# Substitutions in a minibinder against an Fe-S metabolism associated domain protein

## The starting design

The starting design is a 66-residue minibinder that lays two helices against an Fe-S metabolism associated domain protein from Planctomycetota. All structures and binding outcomes described here are computed, and none has been tested by experiment.

Target sequence: MKKVRGCGRLKLGELLEEFDGLDPEESLQTLIEMSQDLPELSPERAAEREDTRRLVKECQTPVYLWVDVVDGHAQLEAYVTERSPTVRGYVSMLVEGLSGVPATDVASVPEDLLGQLGLAETLGMTRRRGFTGLMRRIKREVAEQVAG

Starting binder sequence: NEEEEEEEEEEELRRFIMEDLLQDLFDFLEAKIQNGELNEEEAAERAERWREMIARILQRLFSRSQ

A model of the two together, with the target as the first chain:
Amino acid sequence: MKKVRGCGRLKLGELLEEFDGLDPEESLQTLIEMSQDLPELSPERAAEREDTRRLVKECQTPVYLWVDVVDGHAQLEAYVTERSPTVRGYVSMLVEGLSGVPATDVASVPEDLLGQLGLAETLGMTRRRGFTGLMRRIKREVAEQVAG
Amino acid sequence: NEEEEEEEEEEELRRFIMEDLLQDLFDFLEAKIQNGELNEEEAAERAERWREMIARILQRLFSRSQ
């Protein structure tokens, strides 16, 4: 299935469209199913797994995150336990939706995506704060690497 | 045997996932009770509906992995 990118739209936007028209249970199920698609870490990152400097402290569930900018394009890898599939699914969506995109496009992504998923009143406040903080950290790390 | 151990590990994972998802809800419901927006009976009823929903989602998730 061919995805359209050349119109200035992010792959993340296409993933978000999968949630259009879903009720909250369908949205939650879709997010949990995305947890199955989180790529395994590269061997380099797997050797660094559980390095606390990679821990996203805004998330109550441990999320380990690696953000690189290569030739002006973001590359993301992450690890999240299988025991937290909403977090793992959200992280999987960000990894797939943001890897390979121009760093400037990452900067324009809103920090709070839960409203677009239809989950803003389904998940508790701890989850919502963690997801907002995760996106904020991604945006910060991409911006820092572009500036350096 | 290996088959029994794998089923026990999967069941344990389902329980951890259920508990993880419900913890968000319990935090939300506790705040609503403290604010007077729900009473304990209403909160228990909502928690039961959430548990049933999560169980359905997990049933589909683990059926697909088989």
């Amino acid at each position: 299935m061919k995805k359209v990118r050349g119109c200035g739209r992010l792959k993340l936007g296409e993933l978000l469209e999968e949630f259009d028209g879903l009720d909250p249970e369908e949205s939650l199920q879709t997010l949990i199913e995305m947890s199955q698609d989180l790529p395994e870490l590269s061997p380099e990152r797997a050797a660094e797994r559980e390095d606390t400097r990679r821990l996203v402290k805004e998330c109550q569930t441990p999320v380990y995150l690696w953000v690189d900018v290569v030739d002006g394009h973001a590359q993301l890898e992450a690890y999240v336990t299988e025991r937290s599939p909403t977090v793992r699914g959200y992280v999987s969506m960000l990894v797939e939706g943001l890897s390979g995109v121009p760093a400037t496009d990452v900067a324009s992504v809103p920090e709070d995506l839960l409203g677009q998923l239809g989950l803003a009143e389904t998940l508790g406040m701890t989850r919502r704060r963690g997801f907002t903080g995760l996106m904020r950290r991604i945006k910060r790390e991409v911006a820092e690497q572009v500036a350096g | 045997n290996e088959e029994e151990e794998e089923e026990e590990e999967e069941e344990e994972l389902r329980r951890f996932i259920m508990e993880d998802l419900l913890q968000d809800l319990f935090d939300f419901l506790e705040a609503k009770i403290q604010n007077g927006e729900l009473n304990e009976e209403e909160a228990a009823e909502r928690a039961e509906r959430w548990r049933e929903m999560i169980a359905r989602i997990l049933q589909r998730l683990f059926s697909r992995s088989q």

On the binder's first helix, L13, F16 and I17 gather around target R83, with L13 also reaching E82 and I17 reaching P85. Binder L21 rests on target T86, binder D20 hydrogen-bonds to target S84, and both D20 and D24 form salt bridges with target R127.

The second helix follows a target helix running through E25, L28, Q29, I32 and Q36. Binder W50, M53, I57 and L61 supply the packing, while binder R56 and R64 pair with target E25 and E33, respectively.

Each variant is compared with its parent, the best design so far, and its substitutions are carried forward only if it improves on that parent. Substitutions always refer to the binder.

## L13E and R56Q

On this prediction, L13E with R56Q would make binding weaker. The variant has no reliable docked structure, so explanations must be inferred from the parent. Glutamate puts a negative charge where leucine packs against target E82 and R83, and neutral glutamine cannot keep the salt bridge to target E25. Either could be responsible.

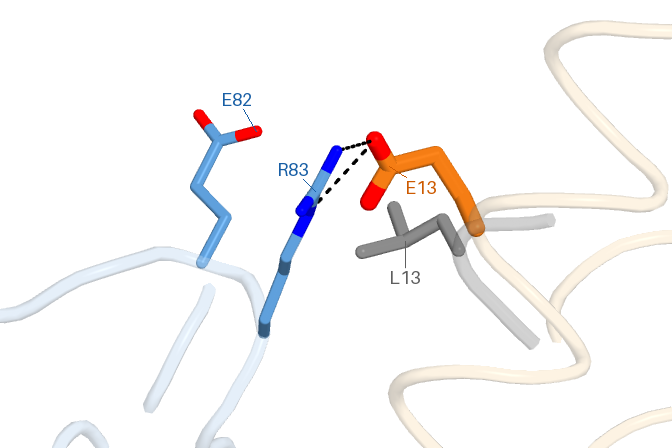
L13E beside target E82 and R83, with the old side chain in gray, the new one in orange and target residues in blue. Dashes in these pictures mark polar contacts in a single prediction; a bond that most other predictions lack is treated as absent in the text.

## L21T

For L21T, the computed result is weaker binding. The parent's leucine lies against target T86, whereas the variant's placement is uncertain. Threonine is shorter, more polar and less favorable in a helix, and probably fills this space less well.

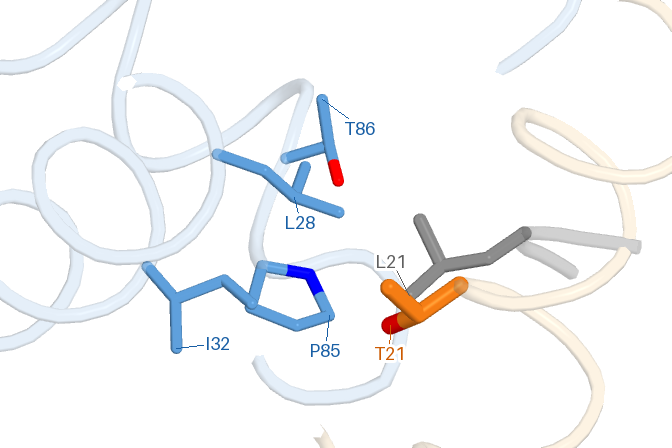
L21T with target L28, I32, P85 and T86.

## D20E and D27P

With D20E and D27P, the binder may well hold the target less avidly. No dependable binding mode emerges. Glutamate keeps the charge of D20 but lengthens its reach, which could upset the bonds to target S84 and R127. D27 only grazes target T126, but proline lacks a backbone amide hydrogen and could distort the first helix.

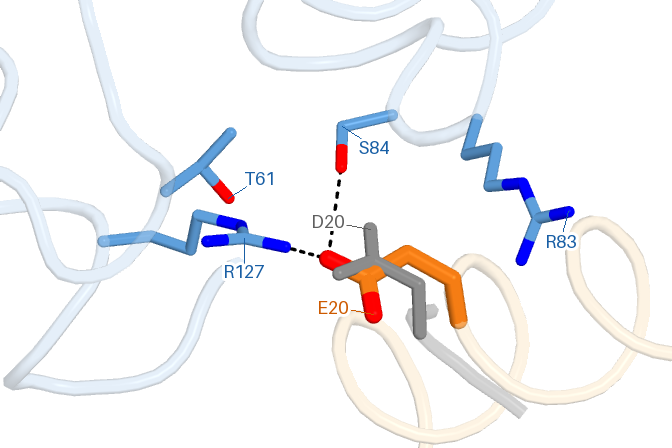
D20E with target T61, R83, S84 and R127.

## L21F and D24G

The variant carrying L21F and D24G is predicted to lose strength against the parent. Its position on the target is unresolved. Phenylalanine may be too bulky for the leucine's place by target T86, while glycine gives up a salt bridge to target R127 and tends to loosen helices. Their effects cannot be separated.

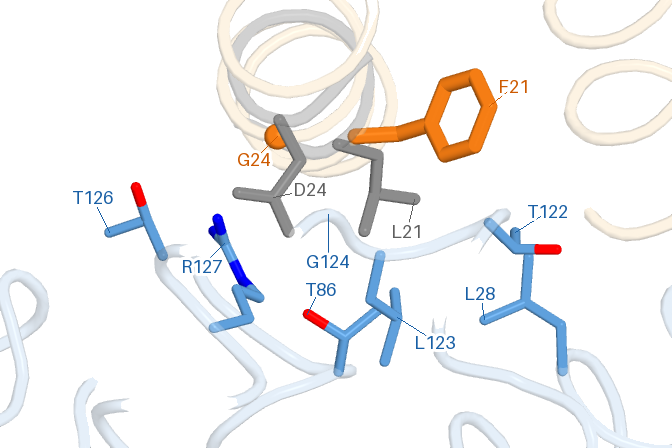
L21F and D24G with target L28, T86, T122, L123, G124, T126 and R127.

## D20W

If D20W is introduced, binding is expected to weaken. The aspartate's bonds to target S84 and R127 give way to a large indole, and the complex cannot be modelled with confidence. Tryptophan presumably offers too little in exchange for those polar contacts.

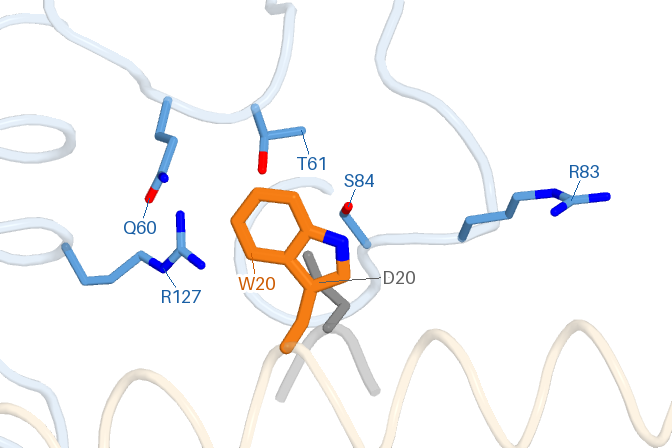
D20W with target Q60, T61, R83, S84 and R127.

## M53R

By this calculation, M53R would weaken binding. Methionine packs against target E25, so arginine might seem a natural partner, yet the variant finds no convincing fit. Binder R56 already pairs with that glutamate, and another positive charge nearby may be worth less than the nonpolar packing it replaces.

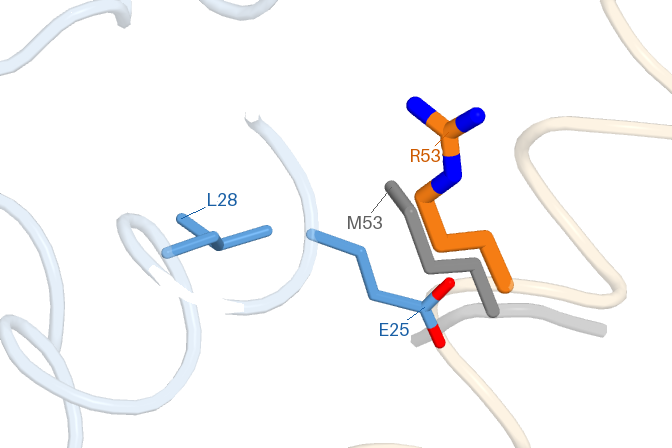
M53R with target E25 and L28.

## D20G and I57W

The computation for D20G with I57W gives much weaker binding. No trustworthy complex is obtained, and both helices are affected. Glycine removes the side chain that bonds to target S84 and R127. Tryptophan may overcrowd the site where I57 nestles among target E25, L28, Q29 and I32.

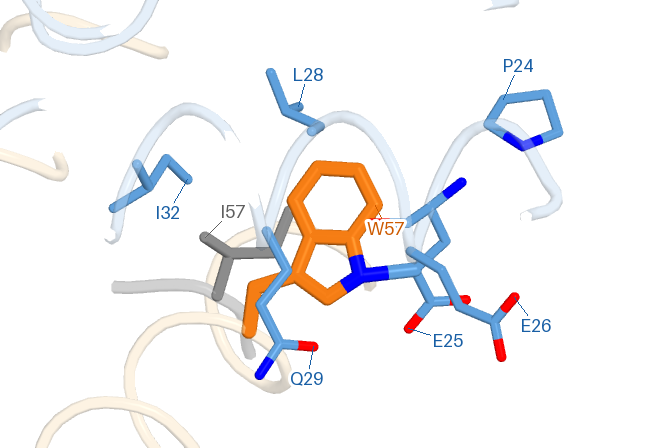
I57W with target P24, E25, E26, L28, Q29 and I32.

## D20K and W50Y

Given D20K and W50Y, the binder is predicted to bind less avidly. Its docking is again uncertain. Lysine would turn the attraction to target R127 into repulsion, and tyrosine offers a smaller ring where W50 lies on target L28 and T122. The charge reversal is a plausible cause, though it is not tested alone.

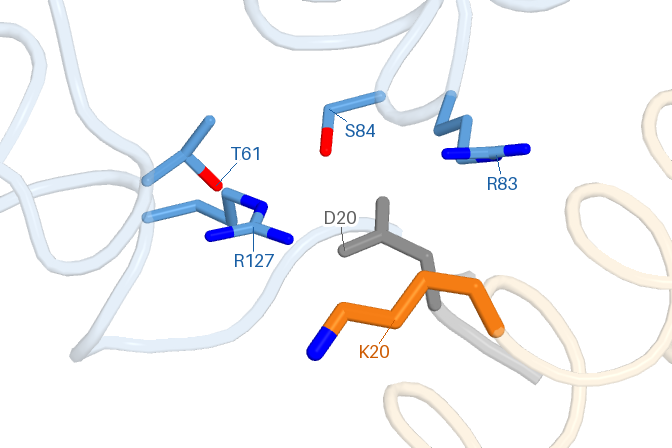
D20K with target T61, R83, S84 and R127.

## E30R and A31E

The modelled interaction of the variant with E30R and A31E gains strength over the parent. Neither original residue, both on the first helix, makes lasting contact with the target. R30 still makes none, but E31 reaches target M125, and binder L21 now packs against target I32.

The longer side chain at position 31 plausibly extends the interface, although R30 could contribute indirectly. Both substitutions are carried forward in the new parent.

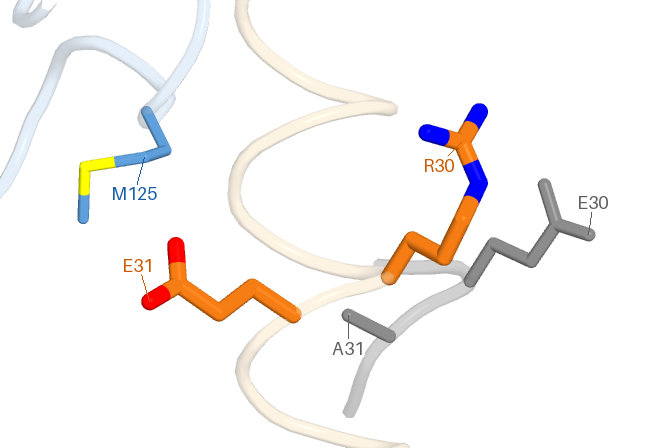
E30R and A31E with target M125.

## L13R and L21I

If L13R and L21I are introduced, binding is expected to weaken sharply. R13 only brushes target E82, where leucine packs on both E82 and R83, and I21 lies against target P85 instead of I32. Binder D20 also loses its salt bridge to target R127.

Binder F28 and E31 gain contacts with target T122 and G124, respectively, but these apparently do not compensate. The pattern suggests a shift of the first helix, which either substitution might cause.

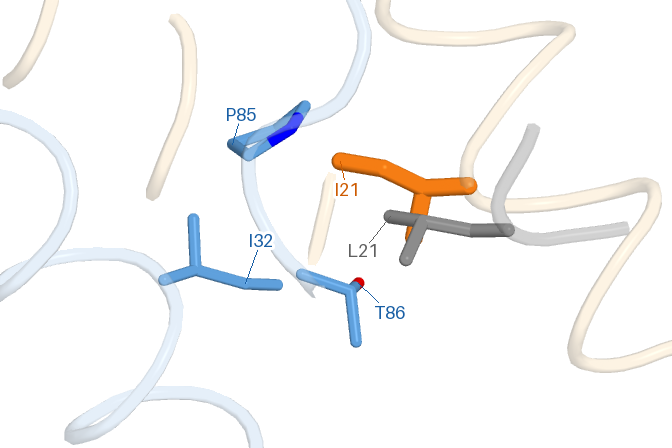
L21I with target I32, P85 and T86.

## I17L

On this prediction, I17L would make binding far weaker. Isoleucine packs against target R83 and P85, yet its isomer yields no reliable arrangement. Size and hydrophobicity are essentially unchanged, so the position of the branch may matter, but the contacts do not explain so large a loss.

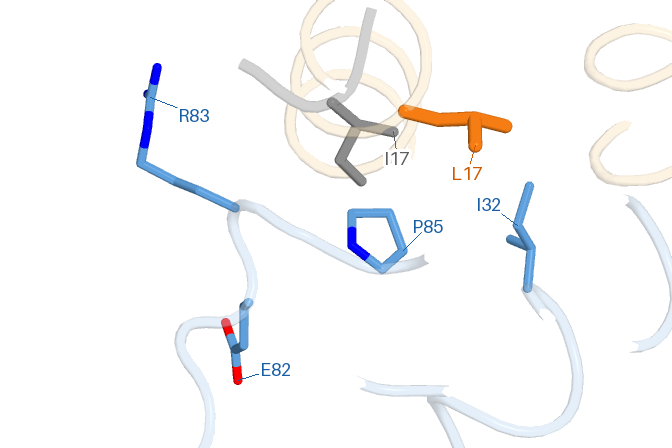
I17L with target I32, E82, R83 and P85.

## I17N

The computed outcome for I17N is much weaker binding. The variant cannot be placed with confidence. Asparagine brings a polar amide to the spot where isoleucine covers target P85 and R83, and may pay for shedding water without recovering that packing.

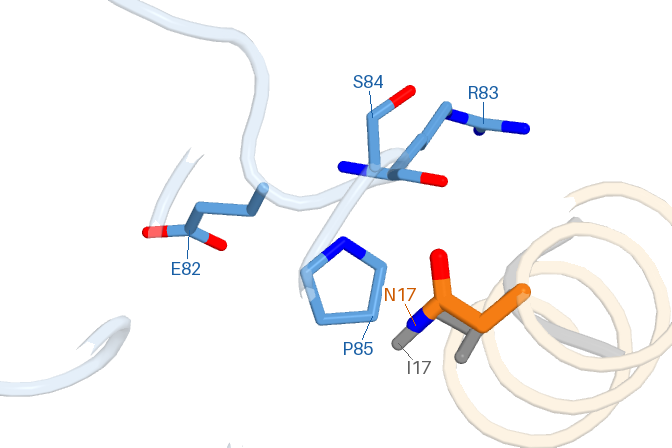
I17N with target E82, R83, S84 and P85.

## D20Y and W50S

With D20Y and W50S, the binder may well bind about as before. Y20 gives up the aspartate's salt bridge and its hydrogen bond to target S84, but packs against target S84, P85 and R127 and hydrogen-bonds to T86 and R127. S50 loses the tryptophan's contact with target T122, while binder F28 gains one there and binder E31 reaches target G124.

A charge at position 20 is therefore dispensable in this setting, perhaps because tyrosine's hydroxyl makes bonds that tryptophan cannot. Gains and losses may cancel, and neither substitution is kept.

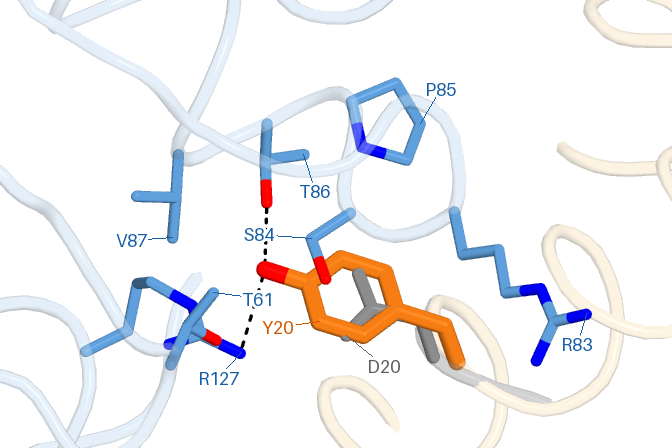
D20Y with target T61, R83, S84, P85, T86, V87 and R127.

## D24E and R46I

The variant with D24E and R46I roughly keeps the parent's predicted strength. E24 reproduces the aspartate's packing on target L123 and R127 and its salt bridge to R127, suggesting room for either acid. On the second helix, I46 gives up only a glancing contact with target E121. The parent is retained.

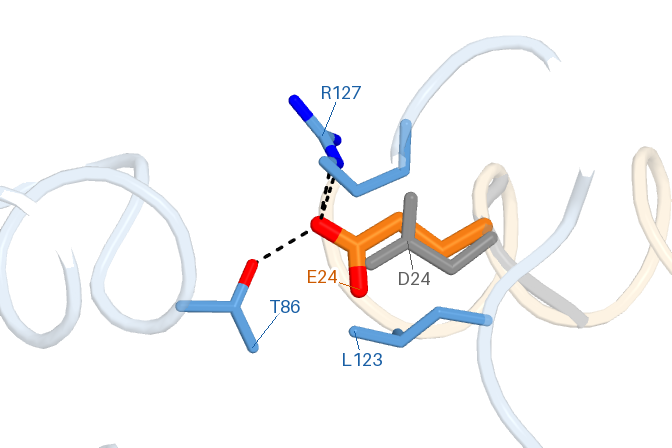
D24E with target T86, L123 and R127.

## E31Q

If E31Q is introduced, modelled binding weakens. Glutamate packs against target M125, whereas the similarly sized glutamine scarcely meets it. The negative charge may help hold the side chain in place, possibly through attraction to nearby target R128. This supports a role for E31 in the earlier paired improvement.

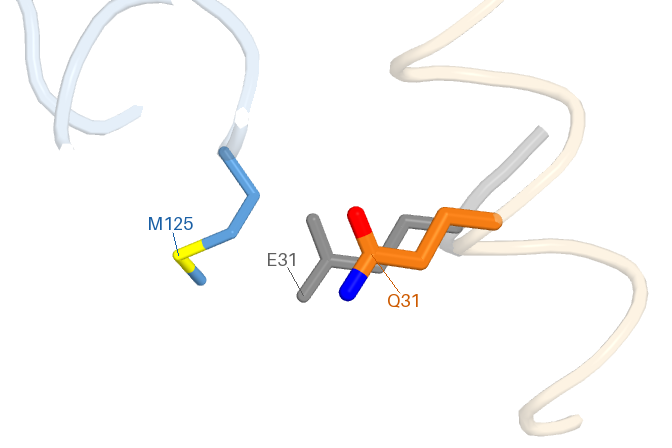
E31Q with target M125.

## I17F

As predicted here, I17F would make binding little different. Phenylalanine keeps the contact with target P85 and trades R83 for I32. Binder D20 gains packing on target P85 and binder F28 on target T122, while binder L61 leaves target Q36. The ring seems to find an alternative fit that leucine does not, so bulk alone is no obstacle. It is not carried forward.

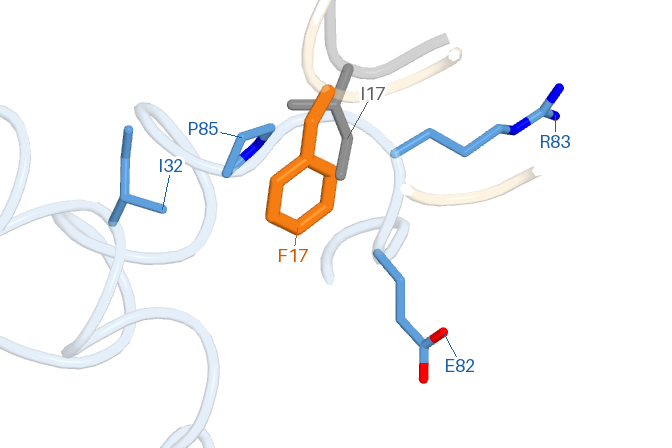
I17F with target I32, E82, R83 and P85.

## I17E and R46K

For I17E with R46K, the computation gives far weaker binding. No credible docked structure results. Lysine preserves the charge at a position that only skims target E121, whereas glutamate replaces nonpolar packing on target R83 and P85 and brings an acid near target E82. I17E is the likelier cause, although it is not isolated.

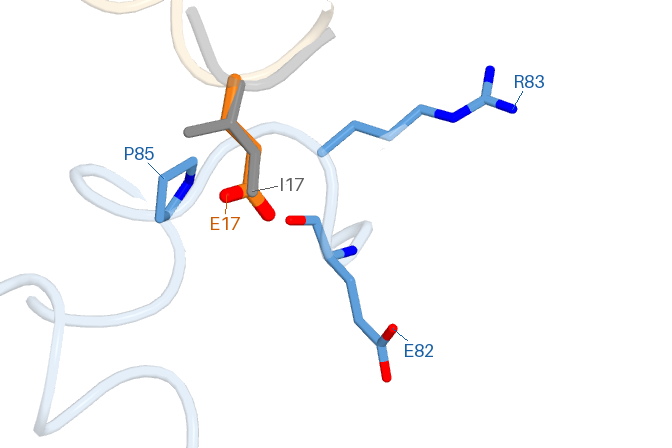
I17E with target E82, R83 and P85.

## W50R

With W50R, the binder is predicted to bind far more avidly. Like tryptophan, arginine packs against target T122, but it also hydrogen-bonds to the backbone of E121 and T122. Its long, flexible side chain ends in hydrogen-bond donors well suited to a loop's exposed carbonyls.

The first helix engages the same target stretch more closely: binder D24 bonds to the backbone of G124, and binder D27 packs on G124 and bonds to the backbone of M125. These gains appear to outweigh the loss of the salt bridge from binder D24 to target R127 and the packing of binder L61 on target I32. This variant becomes the parent.

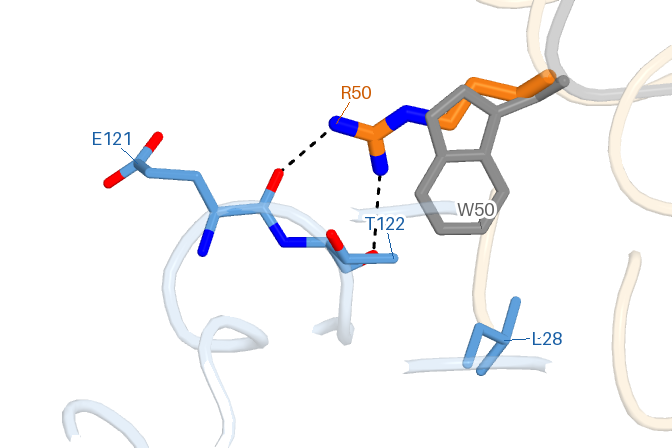
W50R with target L28, E121 and T122.

## I17S and D27E

The variant with I17S and D27E loses predicted strength against the parent. S17 still touches target R83 and P85 and adds a hydrogen bond to the backbone of E82. E27 preserves the aspartate's packing on target G124 and its bonds to M125 and T126.

Elsewhere, binder L21 reaches target P85, E31 bonds to the backbone of target M125, and R49 pairs with target E25. However, binder R56 and I57 both leave E25, and R50 loses its bond to the backbone of target T122. These losses, or serine's smaller nonpolar surface, may explain the decline. Neither substitution is kept.

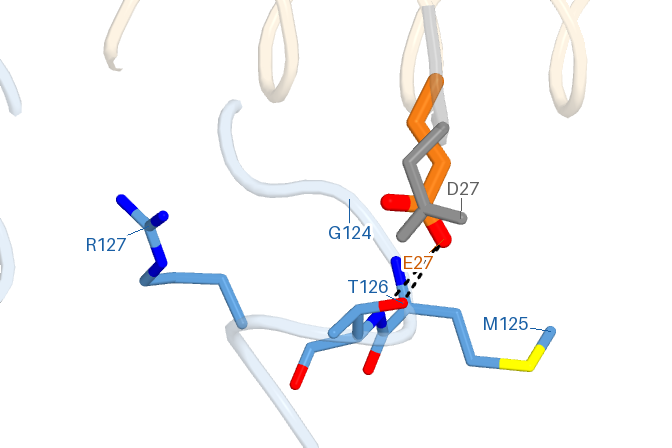
D27E with target G124, M125, T126 and R127.

## The final design

The best design carries E30R, A31E and W50R. Its interface is modelled with confidence, and its predicted binding is far stronger than that of the starting design.

Final binder sequence: NEEEEEEEEEEELRRFIMEDLLQDLFDFLREKIQNGELNEEEAAERAERRREMIARILQRLFSRSQ

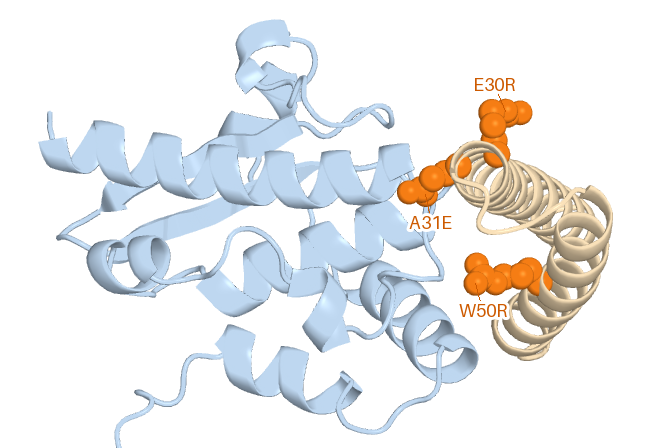
The final complex, with the target in pale blue, the binder in pale orange and the side chains that differ from the start as orange spheres.

## What this target wants from a binder

The predictions favor polar side chains that engage the target from E121 to R128, especially its backbone. Binder R50 has the clearest support, bonding to the backbone of target E121 and T122. Acids at binder positions 24 and 27 bond along G124 to T126, and binder E31, preferred over glutamine, packs on M125 and pairs with R128. Binder position 20 suits aspartate, which links target S84 and R127, although tyrosine is tolerated alongside W50S.

They also favor well-fitted nonpolar residues near target E82 to P85 and I32: leucine at binder positions 13 and 21, and isoleucine or phenylalanine at 17. On the second helix, they favor retaining M53, I57 and R56 against the target helix around E25, though the last two are changed only in paired substitutions.

The single substitutions to avoid are leucine or asparagine at binder position 17, tryptophan at 20, threonine at 21, glutamine at 31 and arginine at 53. Paired variants also caution against glycine or proline in the first helix, charges at 13 or 17, lysine at 20 and a bulky ring at 57.